# Designing a small binder for an acyl dehydratase

This site on an acyl dehydratase from Alphaproteobacteria poses two chemical problems at once. A strand edge offers backbone groups for hydrogen bonding, while the helices beside it present greasy side chains mixed with glycines and charges. A binder has to fit both surfaces with one fold.

Target sequence: MVPDDTLLFQYSALGFNSHRIHLDRAYARDVEGFPDLVVNGGLTTLLLTEHLRTAHGVSPSALKARYLAPLFCARPMTLSAEARADGWGLRAFDDAGRLAVDITVEA

Starting binder, 74 residues: SDDEVEIVRVRRTAHPTTPAARERLAAAPRIDPERELRGVRLTPRPRIHLALLVADYASGGVPTGELEIVLRRR

Co-folded model of the target and the binder:
Amino acid sequence: MVPDDTLLFQYSALGFNSHRIHLDRAYARDVEGFPDLVVNGGLTTLLLTEHLRTAHGVSPSALKARYLAPLFCARPMTLSAEARADGWGLRAFDDAGRLAVDITVEA
Amino acid sequence: SDDEVEIVRVRRTAHPTTPAARERLAAAPRIDPERELRGVRLTPRPRIHLALLVADYASGGVPTGELEIVLRRR
């Protein structure tokens, strides 16, 4: 999937999270040195857990997420859910195939 | 029954990797997501969404780090 600035705005607005790296492209690029707006860590986690719920009918009882690298607006990310013996593994990869978010879920 | 759950744990640890990220974390709201949310009961649809929003708010926009959420079924 490809996150866009509208999605980042909608998520940020729900949480009253006005951080400029999610909302102000010029700030993200020129001040912080990012290639584009940074995707909210919680937005990626929400997308992964909603994928788990809608595709597999699973709701988490616990999760532990590692945010290993930033994800960026207008760049494709790959979301995966993998069944395990004791729960689920949720992962998001950037457009270069780098693991950015790694979540262990108990259900 | 409803799939009502209680928030038991919400822990967000930010791992800033740049001076700018360290400054954002230092300027972030001084809240503890677990203290704010522990014991809150949720119905199915808003399960982790509230915890995610509060954790993001507390992180100062630091994209790297860890998050742990634990829920208890009622």
């Amino acid at each position: 999937m490809v996150p866009d600035d509208t999605l980042l705005f909608q998520y940020s607005a729900l949480g009253f999270n006005s951080h400029r790296i999610h909302l102000d492209r010029a700030y993200a690029r020129d001040v912080e040195g990012f290639p584009d707006l940074v995707v909210n860590g919680g937005l990626t986690t929400l997308l992964l857990t909603e994928h788990l719920r809608t595709a597999h009918g699973v709701s988490p009882s616990a999760l532990k997420a590692r945010y290993l690298a930033p994800l960026f607006c207008a760049r494709p990310m790959t979301l995966s859910a993998e069944a395990r013996a004791d729960g689920w593994g949720l992962r998001a990869f950037d457009d270069a195939g780098r693991l950015a978010v790694d979540i262990t879920v108990e259900a | 029954s409803d799939d009502e759950v209680e928030i038991v744990r919400v822990r967000r640890t930010a791992h800033p990797t740049t001076p700018a990220a360290r400054e954002r974390l230092a300027a972030a709201p001084r809240i503890d997501p677990e203290r704010e949310l522990r014991g809150v009961r949720l119905t199915p649809r808003p399960r982790i969404h509230l915890a995610l929003l509060v954790a993001d708010y507390a992180s100062g926009g630091v994209p790297t780090g860890e998050l742990e959420i634990v829920l208890r079924r009622r």

The binder initially pairs its third strand with that edge and lays its third helix across the helical surface. Every structure and outcome here is predicted by computation, and none is measured. Each design mutates the reference, meaning the best binder so far, and is compared with it.

## 1. R12H and Y57R

Do R12H and Y57R together help, hurt or do neither?

Result: They are predicted to hurt.

In the reference, the binder's Arg12 rests against target Tyr67, and its Tyr57 grazes target Gly15, Phe16 and Asn17. The variant finds no reliable binding position, so neither mutation can be singled out.

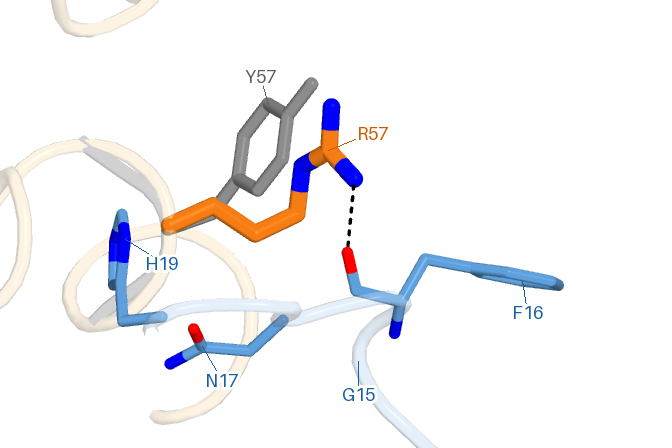
Y57R near target Gly15, Phe16 and Asn17, with the old side chain gray, the new one orange and target residues blue. Throughout, dashed lines are the polar contacts of just the one model drawn; the description keeps to bonds found in a majority of the models.

## 2. L53Y

Would the L53Y variant outcompete the reference?

Result: No, it is predicted to lose.

Leu53, on the binder's third helix, nestles against target Tyr11, Leu14 and Gly15. With tyrosine, no convincing complex emerges, perhaps because the rigid ring needs more room.

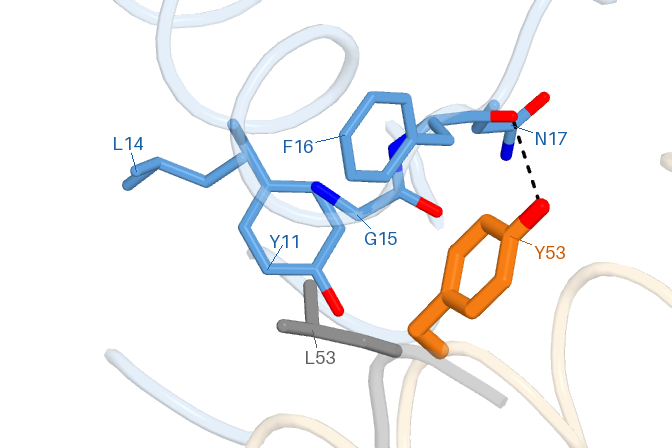
L53Y beside target Tyr11, Leu14 and Gly15.

## 3. A14V

Does the A14V variant bind more tightly?

Result: No, predicted binding is essentially unchanged.

Neither side chain at this first-strand position makes steady target contact. Binder Thr64 loses touch with target Ala69, at no evident cost.

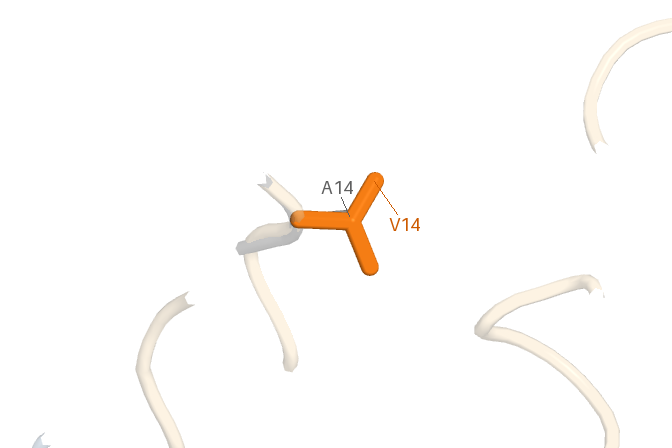
A14V, with no target residue close enough to draw.

## 4. G60K, E66W and L67W

Is the binder improved by G60K, E66W and L67W?

Result: It appears not; predicted binding worsens greatly.

Binder Gly60 and Glu66 only skim the target, but Leu67 contacts target Leu63 and Tyr67 and pairs its backbone with target Ala65. The variant has no dependable placement. Two tryptophans may crowd the strand, though G60K could also contribute.

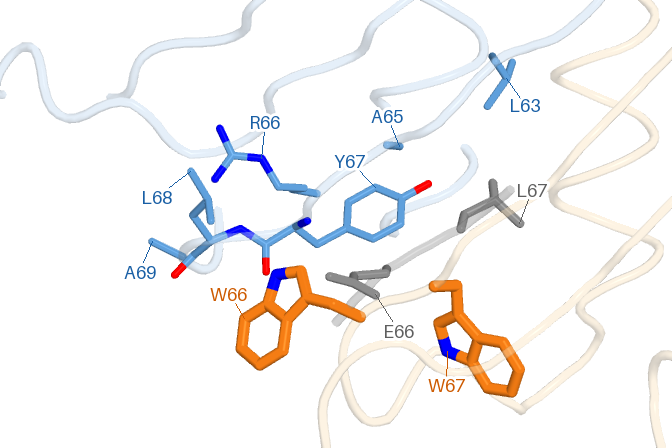
E66W and L67W, laid onto the earlier pose, near target Leu63, Ala65 and Tyr67.

## 5. R24F

Would R24F make a stronger or weaker binder?

Result: Stronger, by prediction.

Arg24, on the binder's first helix, touches target His19 and Ile21 and forms a salt bridge with target Glu32. Phenylalanine merely brushes His19. The gain may arise elsewhere: binder Thr18 now hydrogen-bonds to Glu32, and binder Tyr57 settles against target Asn17. This becomes the reference.

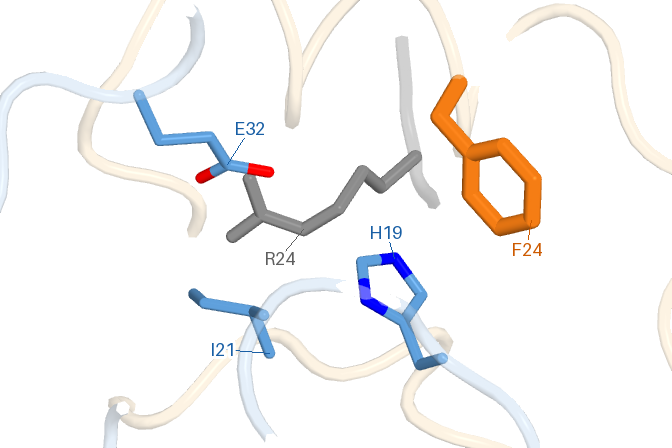
R24F near target His19, Ile21 and Glu32.

## 6. R30D

Does R30D help, hurt or do neither?

Result: It is predicted to hurt badly.

Arg30 lies in a binder loop without steady target contact, yet reversing its charge leaves no credible complex. The contacts do not explain this.

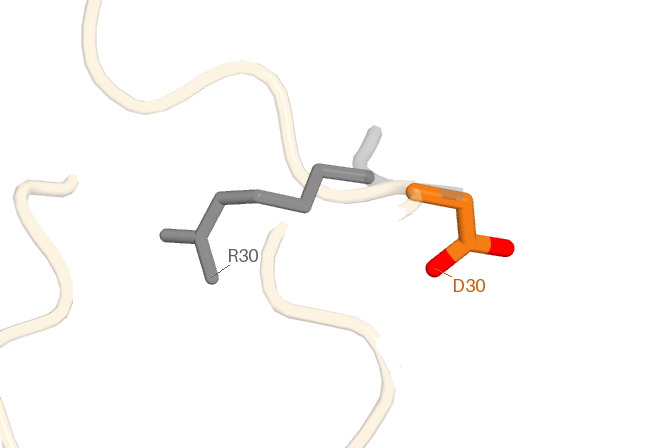
R30D, laid onto the earlier pose, with no target residue close enough to draw.

## 7. Y57A

Would the Y57A variant outcompete the reference?

Result: No, it is predicted to lose by a wide margin.

Alanine scarcely reaches target Asn17, where tyrosine rested. Binder Thr18 also loses its hydrogen bond to target Glu32, which binder Phe24 now touches. Both contacts gained with R24F fade, which may account for the drop.

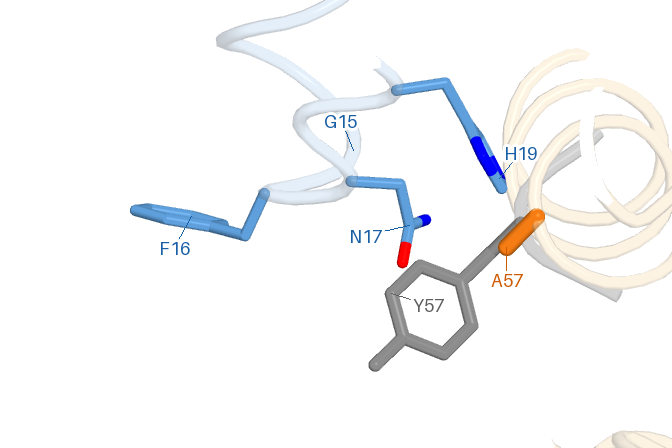
Y57A near target Gly15, Phe16 and Asn17.

## 8. R47A, H49L and Y57P

Does a variant with R47A, H49L and Y57P bind more tightly?

Result: Yes, it is predicted to bind far more tightly.

All three sit in the binder's third helix. Ala47 gives up a faint contact with target Ser59, Leu49 touches target Leu46 more lightly than histidine did, and position 57 moves from target Asn17 to Gly42 and Tyr67.

Binder Arg45 gains a salt bridge to target Glu50, and binder Ile48 meets target Pro60, although binder Asp56 loses its hydrogen bond to target Gly42. The helix seems to reseat, but no single mutation can take the credit. All three enter the reference.

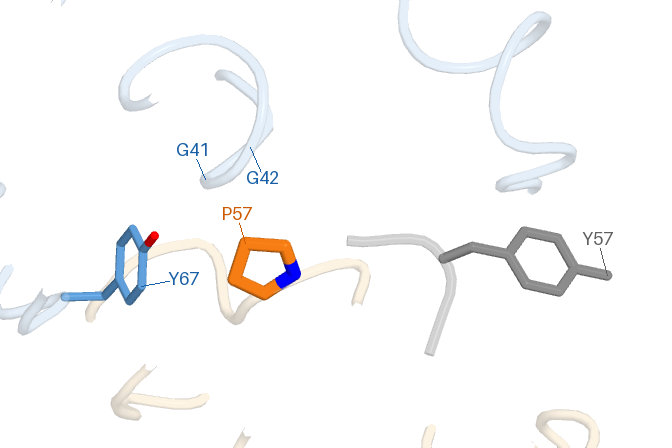
Y57P near target Gly41, Gly42 and Tyr67, with the old binder laid onto the new pose.

## 9. F24R and P57A

Is the binder improved by F24R and P57A?

Result: It appears so; predicted binding strengthens.

Binder Arg24 restores the salt bridge to target Glu32, and Ala57 returns to target Asn17. Binder Asp56 trades its hydrogen bond with Asn17 for one with target Tyr11, while binder Leu52 reaches target Gly42.

Both mutations are carried forward. Arg24 and Ala57 each fared worse in earlier comparisons, so their value probably depends on the surrounding sequence.

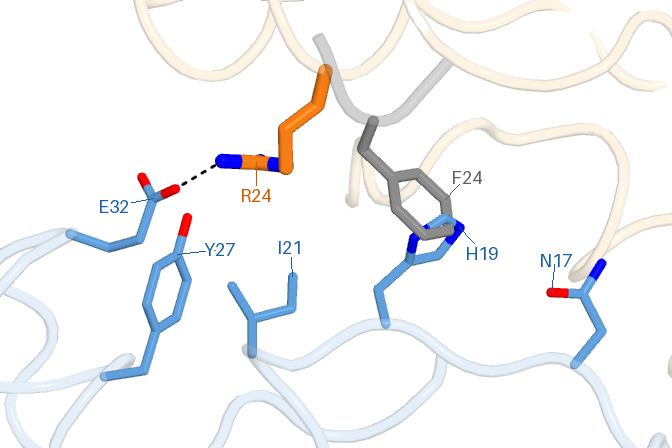
F24R near target His19, Ile21 and Glu32.

## 10. R12F and T64D

Would R12F with T64D make a stronger or weaker binder?

Result: Weaker, by prediction.

Binder Phe12 keeps arginine's contact with target Tyr67, and Asp64 skims target Tyr67, Leu68 and Ala69 as threonine did. Binder Leu67 slips off target Leu63. A charge beside nonpolar residues may be costly, but neither mutation is isolated.

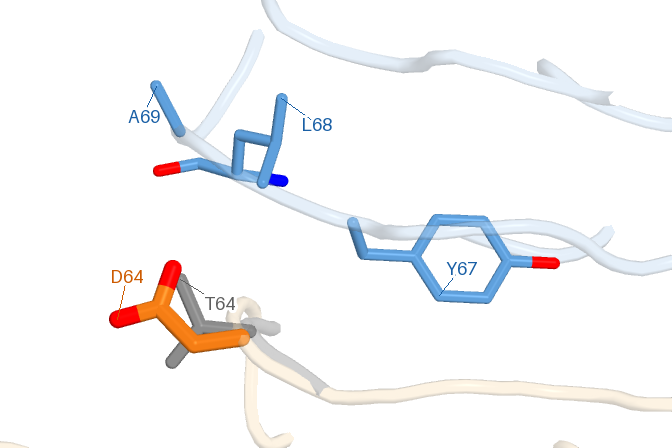
T64D beside target Tyr67, Leu68 and Ala69.

## 11. E68D

Does E68D help, hurt or do neither?

Result: It is predicted to be neutral.

Both acids on the binder's third strand lie against target Lys64. Shortening the side chain preserves the charge and the contact, so the reference stays.

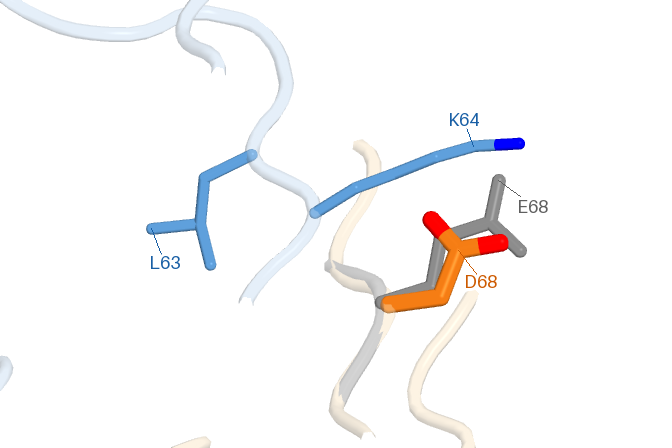
E68D beside target Leu63 and Lys64.

## 12. A57L and E66F

Would a variant with A57L and E66F outcompete the reference?

Result: Plausibly not; they are predicted to be evenly matched.

Binder Leu57 meets target Asn17 as alanine did, and Phe66 leans on target Arg66, where glutamate only skimmed the strand. Binder Gly60 adds a backbone hydrogen bond to target His19. The extra contact brings no clear gain, and neither mutation is kept.

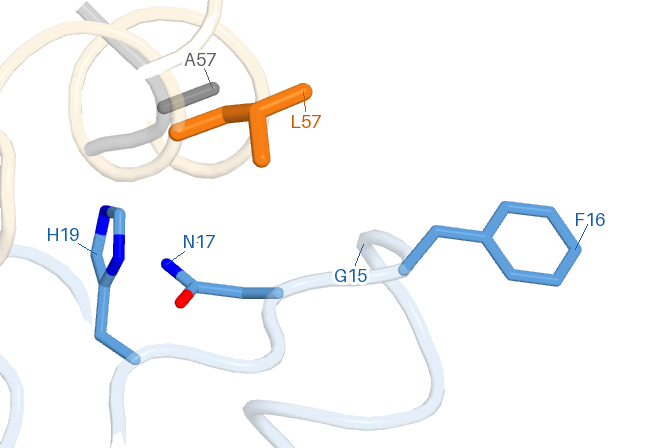
A57L near target Gly15, Phe16 and Asn17.

## 13. L53Q and P63L

Does a variant with L53Q and P63L bind more tightly?

Result: No, predicted binding is essentially unchanged.

Binder Gln53 retains leucine's neighbours and hydrogen-bonds to the backbone of target Tyr11 and Gly15. The binder's new Leu63 adds target Val38 to proline's contact with target Pro70, while binder Asp56 sits less snugly against Tyr11. The reference stands.

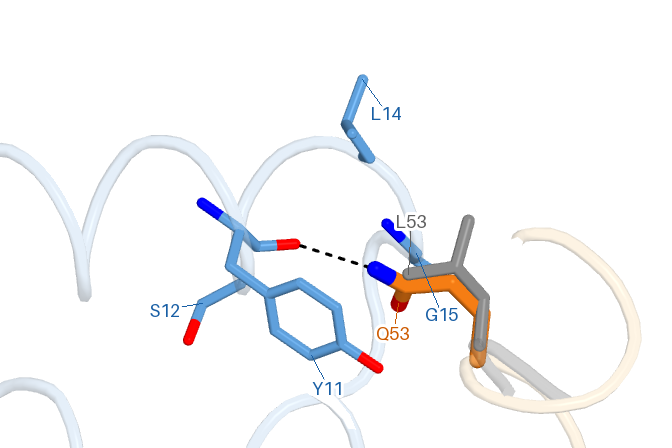
L53Q beside target Tyr11, Leu14 and Gly15.

## 14. L52Q

Is the binder improved by L52Q?

Result: It appears not; predicted binding worsens.

Like leucine, binder Gln52 covers target Gly42, Thr45 and Leu46, and it adds a hydrogen bond to the Leu46 backbone. Binder Ala57 loses target Asn17. The new bond probably fails to repay the cost of pulling an amide out of water.

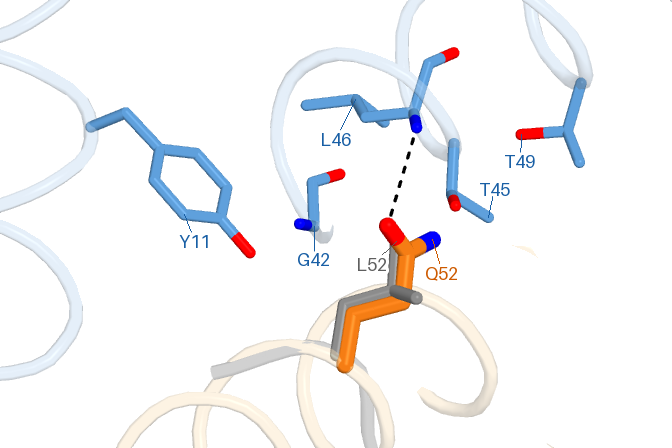
L52Q against target Gly42, Thr45 and Leu46.

## 15. L53Q

Would L53Q alone make a stronger or weaker binder?

Result: Neither; predicted binding is comparable, so leucine stays.

Binder Gln53 again fits against target Tyr11, Leu14 and Gly15, with hydrogen bonds to the Tyr11 and Gly15 backbone. These may offset the cost of burying its amide. Flexible glutamine seems to fit where tyrosine's ring does not.

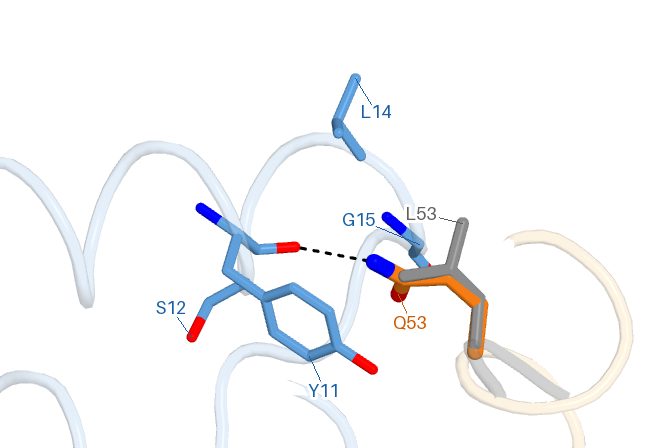
L53Q alone, beside target Tyr11, Leu14 and Gly15.

## 16. G65F

Does G65F help, hurt or do neither?

Result: It is predicted to hurt.

Binder Phe65 keeps glycine's backbone hydrogen bond with target Tyr67 and adds a side-chain contact there. However, binder Arg12 loses that tyrosine, binder Ala57 loses target Asn17, and binder Leu67 loses target Leu63. The ring may wedge the surfaces apart.

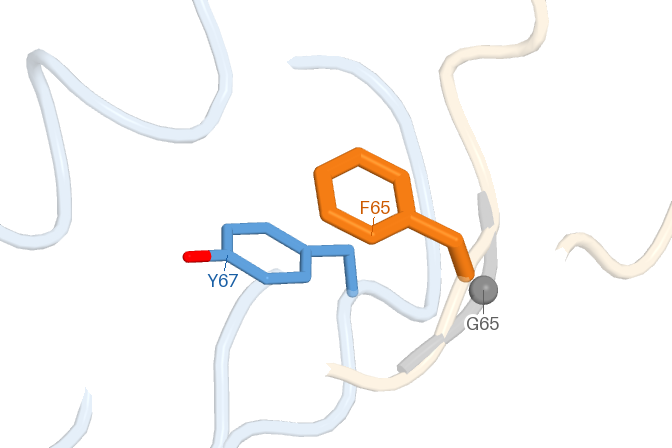
G65F beside target Tyr67.

## 17. R12P

Would the R12P variant outcompete the reference?

Result: Plausibly not; predictions put them level.

Proline drops binder Arg12's contact with target Tyr67, and binder Leu67 parts from target Leu63. Neither contact seems essential by itself. The reference is unchanged.

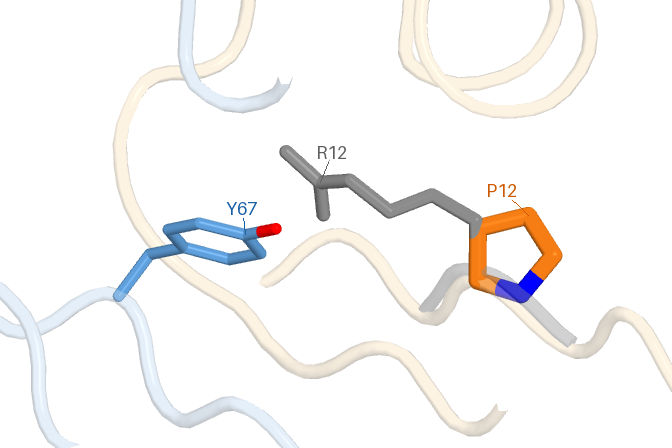
R12P near target Tyr67.

## 18. L67W and V70S

Does a variant with L67W and V70S bind more tightly?

Result: No; predicted binding is far weaker.

Binder Trp67 still pairs with target Ala65 and touches target Tyr67, but loses target Leu63. Ser70, like valine, only grazes target Ser61 and Ala62. Contacts with target Asn17 and Pro70 shift or vanish, despite a new salt bridge from binder Glu66 to target Lys64. Tryptophan may be too large, though serine could also destabilize the strand.

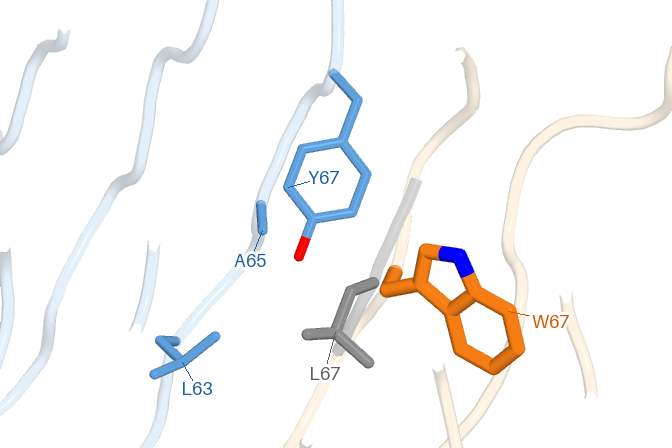
L67W near target Leu63, Ala65 and Tyr67.

## What this target wants

The best binder is design 9, predicted to bind far better than the start. Its net mutations are R47A, H49L and Y57A.

Final sequence: SDDEVEIVRVRRTAHPTTPAARERLAAAPRIDPERELRGVRLTPRPAILLALLVADAASGGVPTGELEIVLRRR

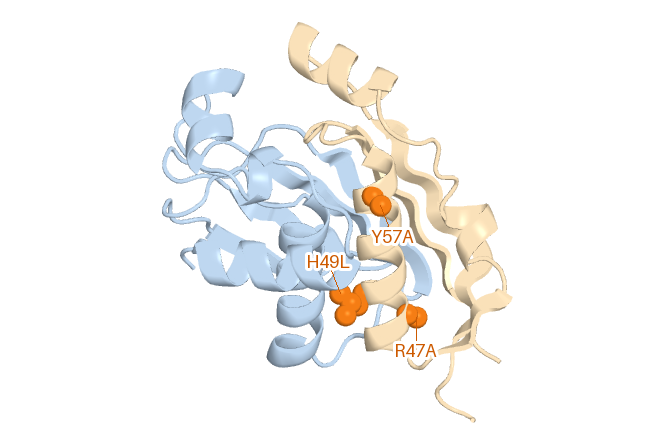
The final complex, target pale blue and binder pale orange, with side chains that differ from the start as orange spheres.

The predictions favor a paired strand beside a closely fitted helix. Binder Gly65, Leu67, Ile69 and Leu71 make backbone hydrogen bonds with target Tyr67, Ala65, Leu63 and Ser61, respectively. Keep glycine at 65 and moderate aliphatic side chains at the other three.

On the helix, binder position 52 favors leucine over glutamine against target Gly42, Thr45 and Leu46. Position 53 accepts either, and Asp56 hydrogen-bonds to target Tyr11 and Gly42. Alanine suffices at 57 in the final setting, with Ala47 and Leu49. At the edges, binder Arg24 and Arg45 supply positive charges for target Glu32 and Glu50.

The predictions argue against tyrosine at binder position 53, phenylalanine at 65 and aspartate at 30. Tryptophan at 67 is also suspect, though it is never tested alone. Extra contacts do not reliably improve predicted binding, so judge each mutation by how the whole interface responds.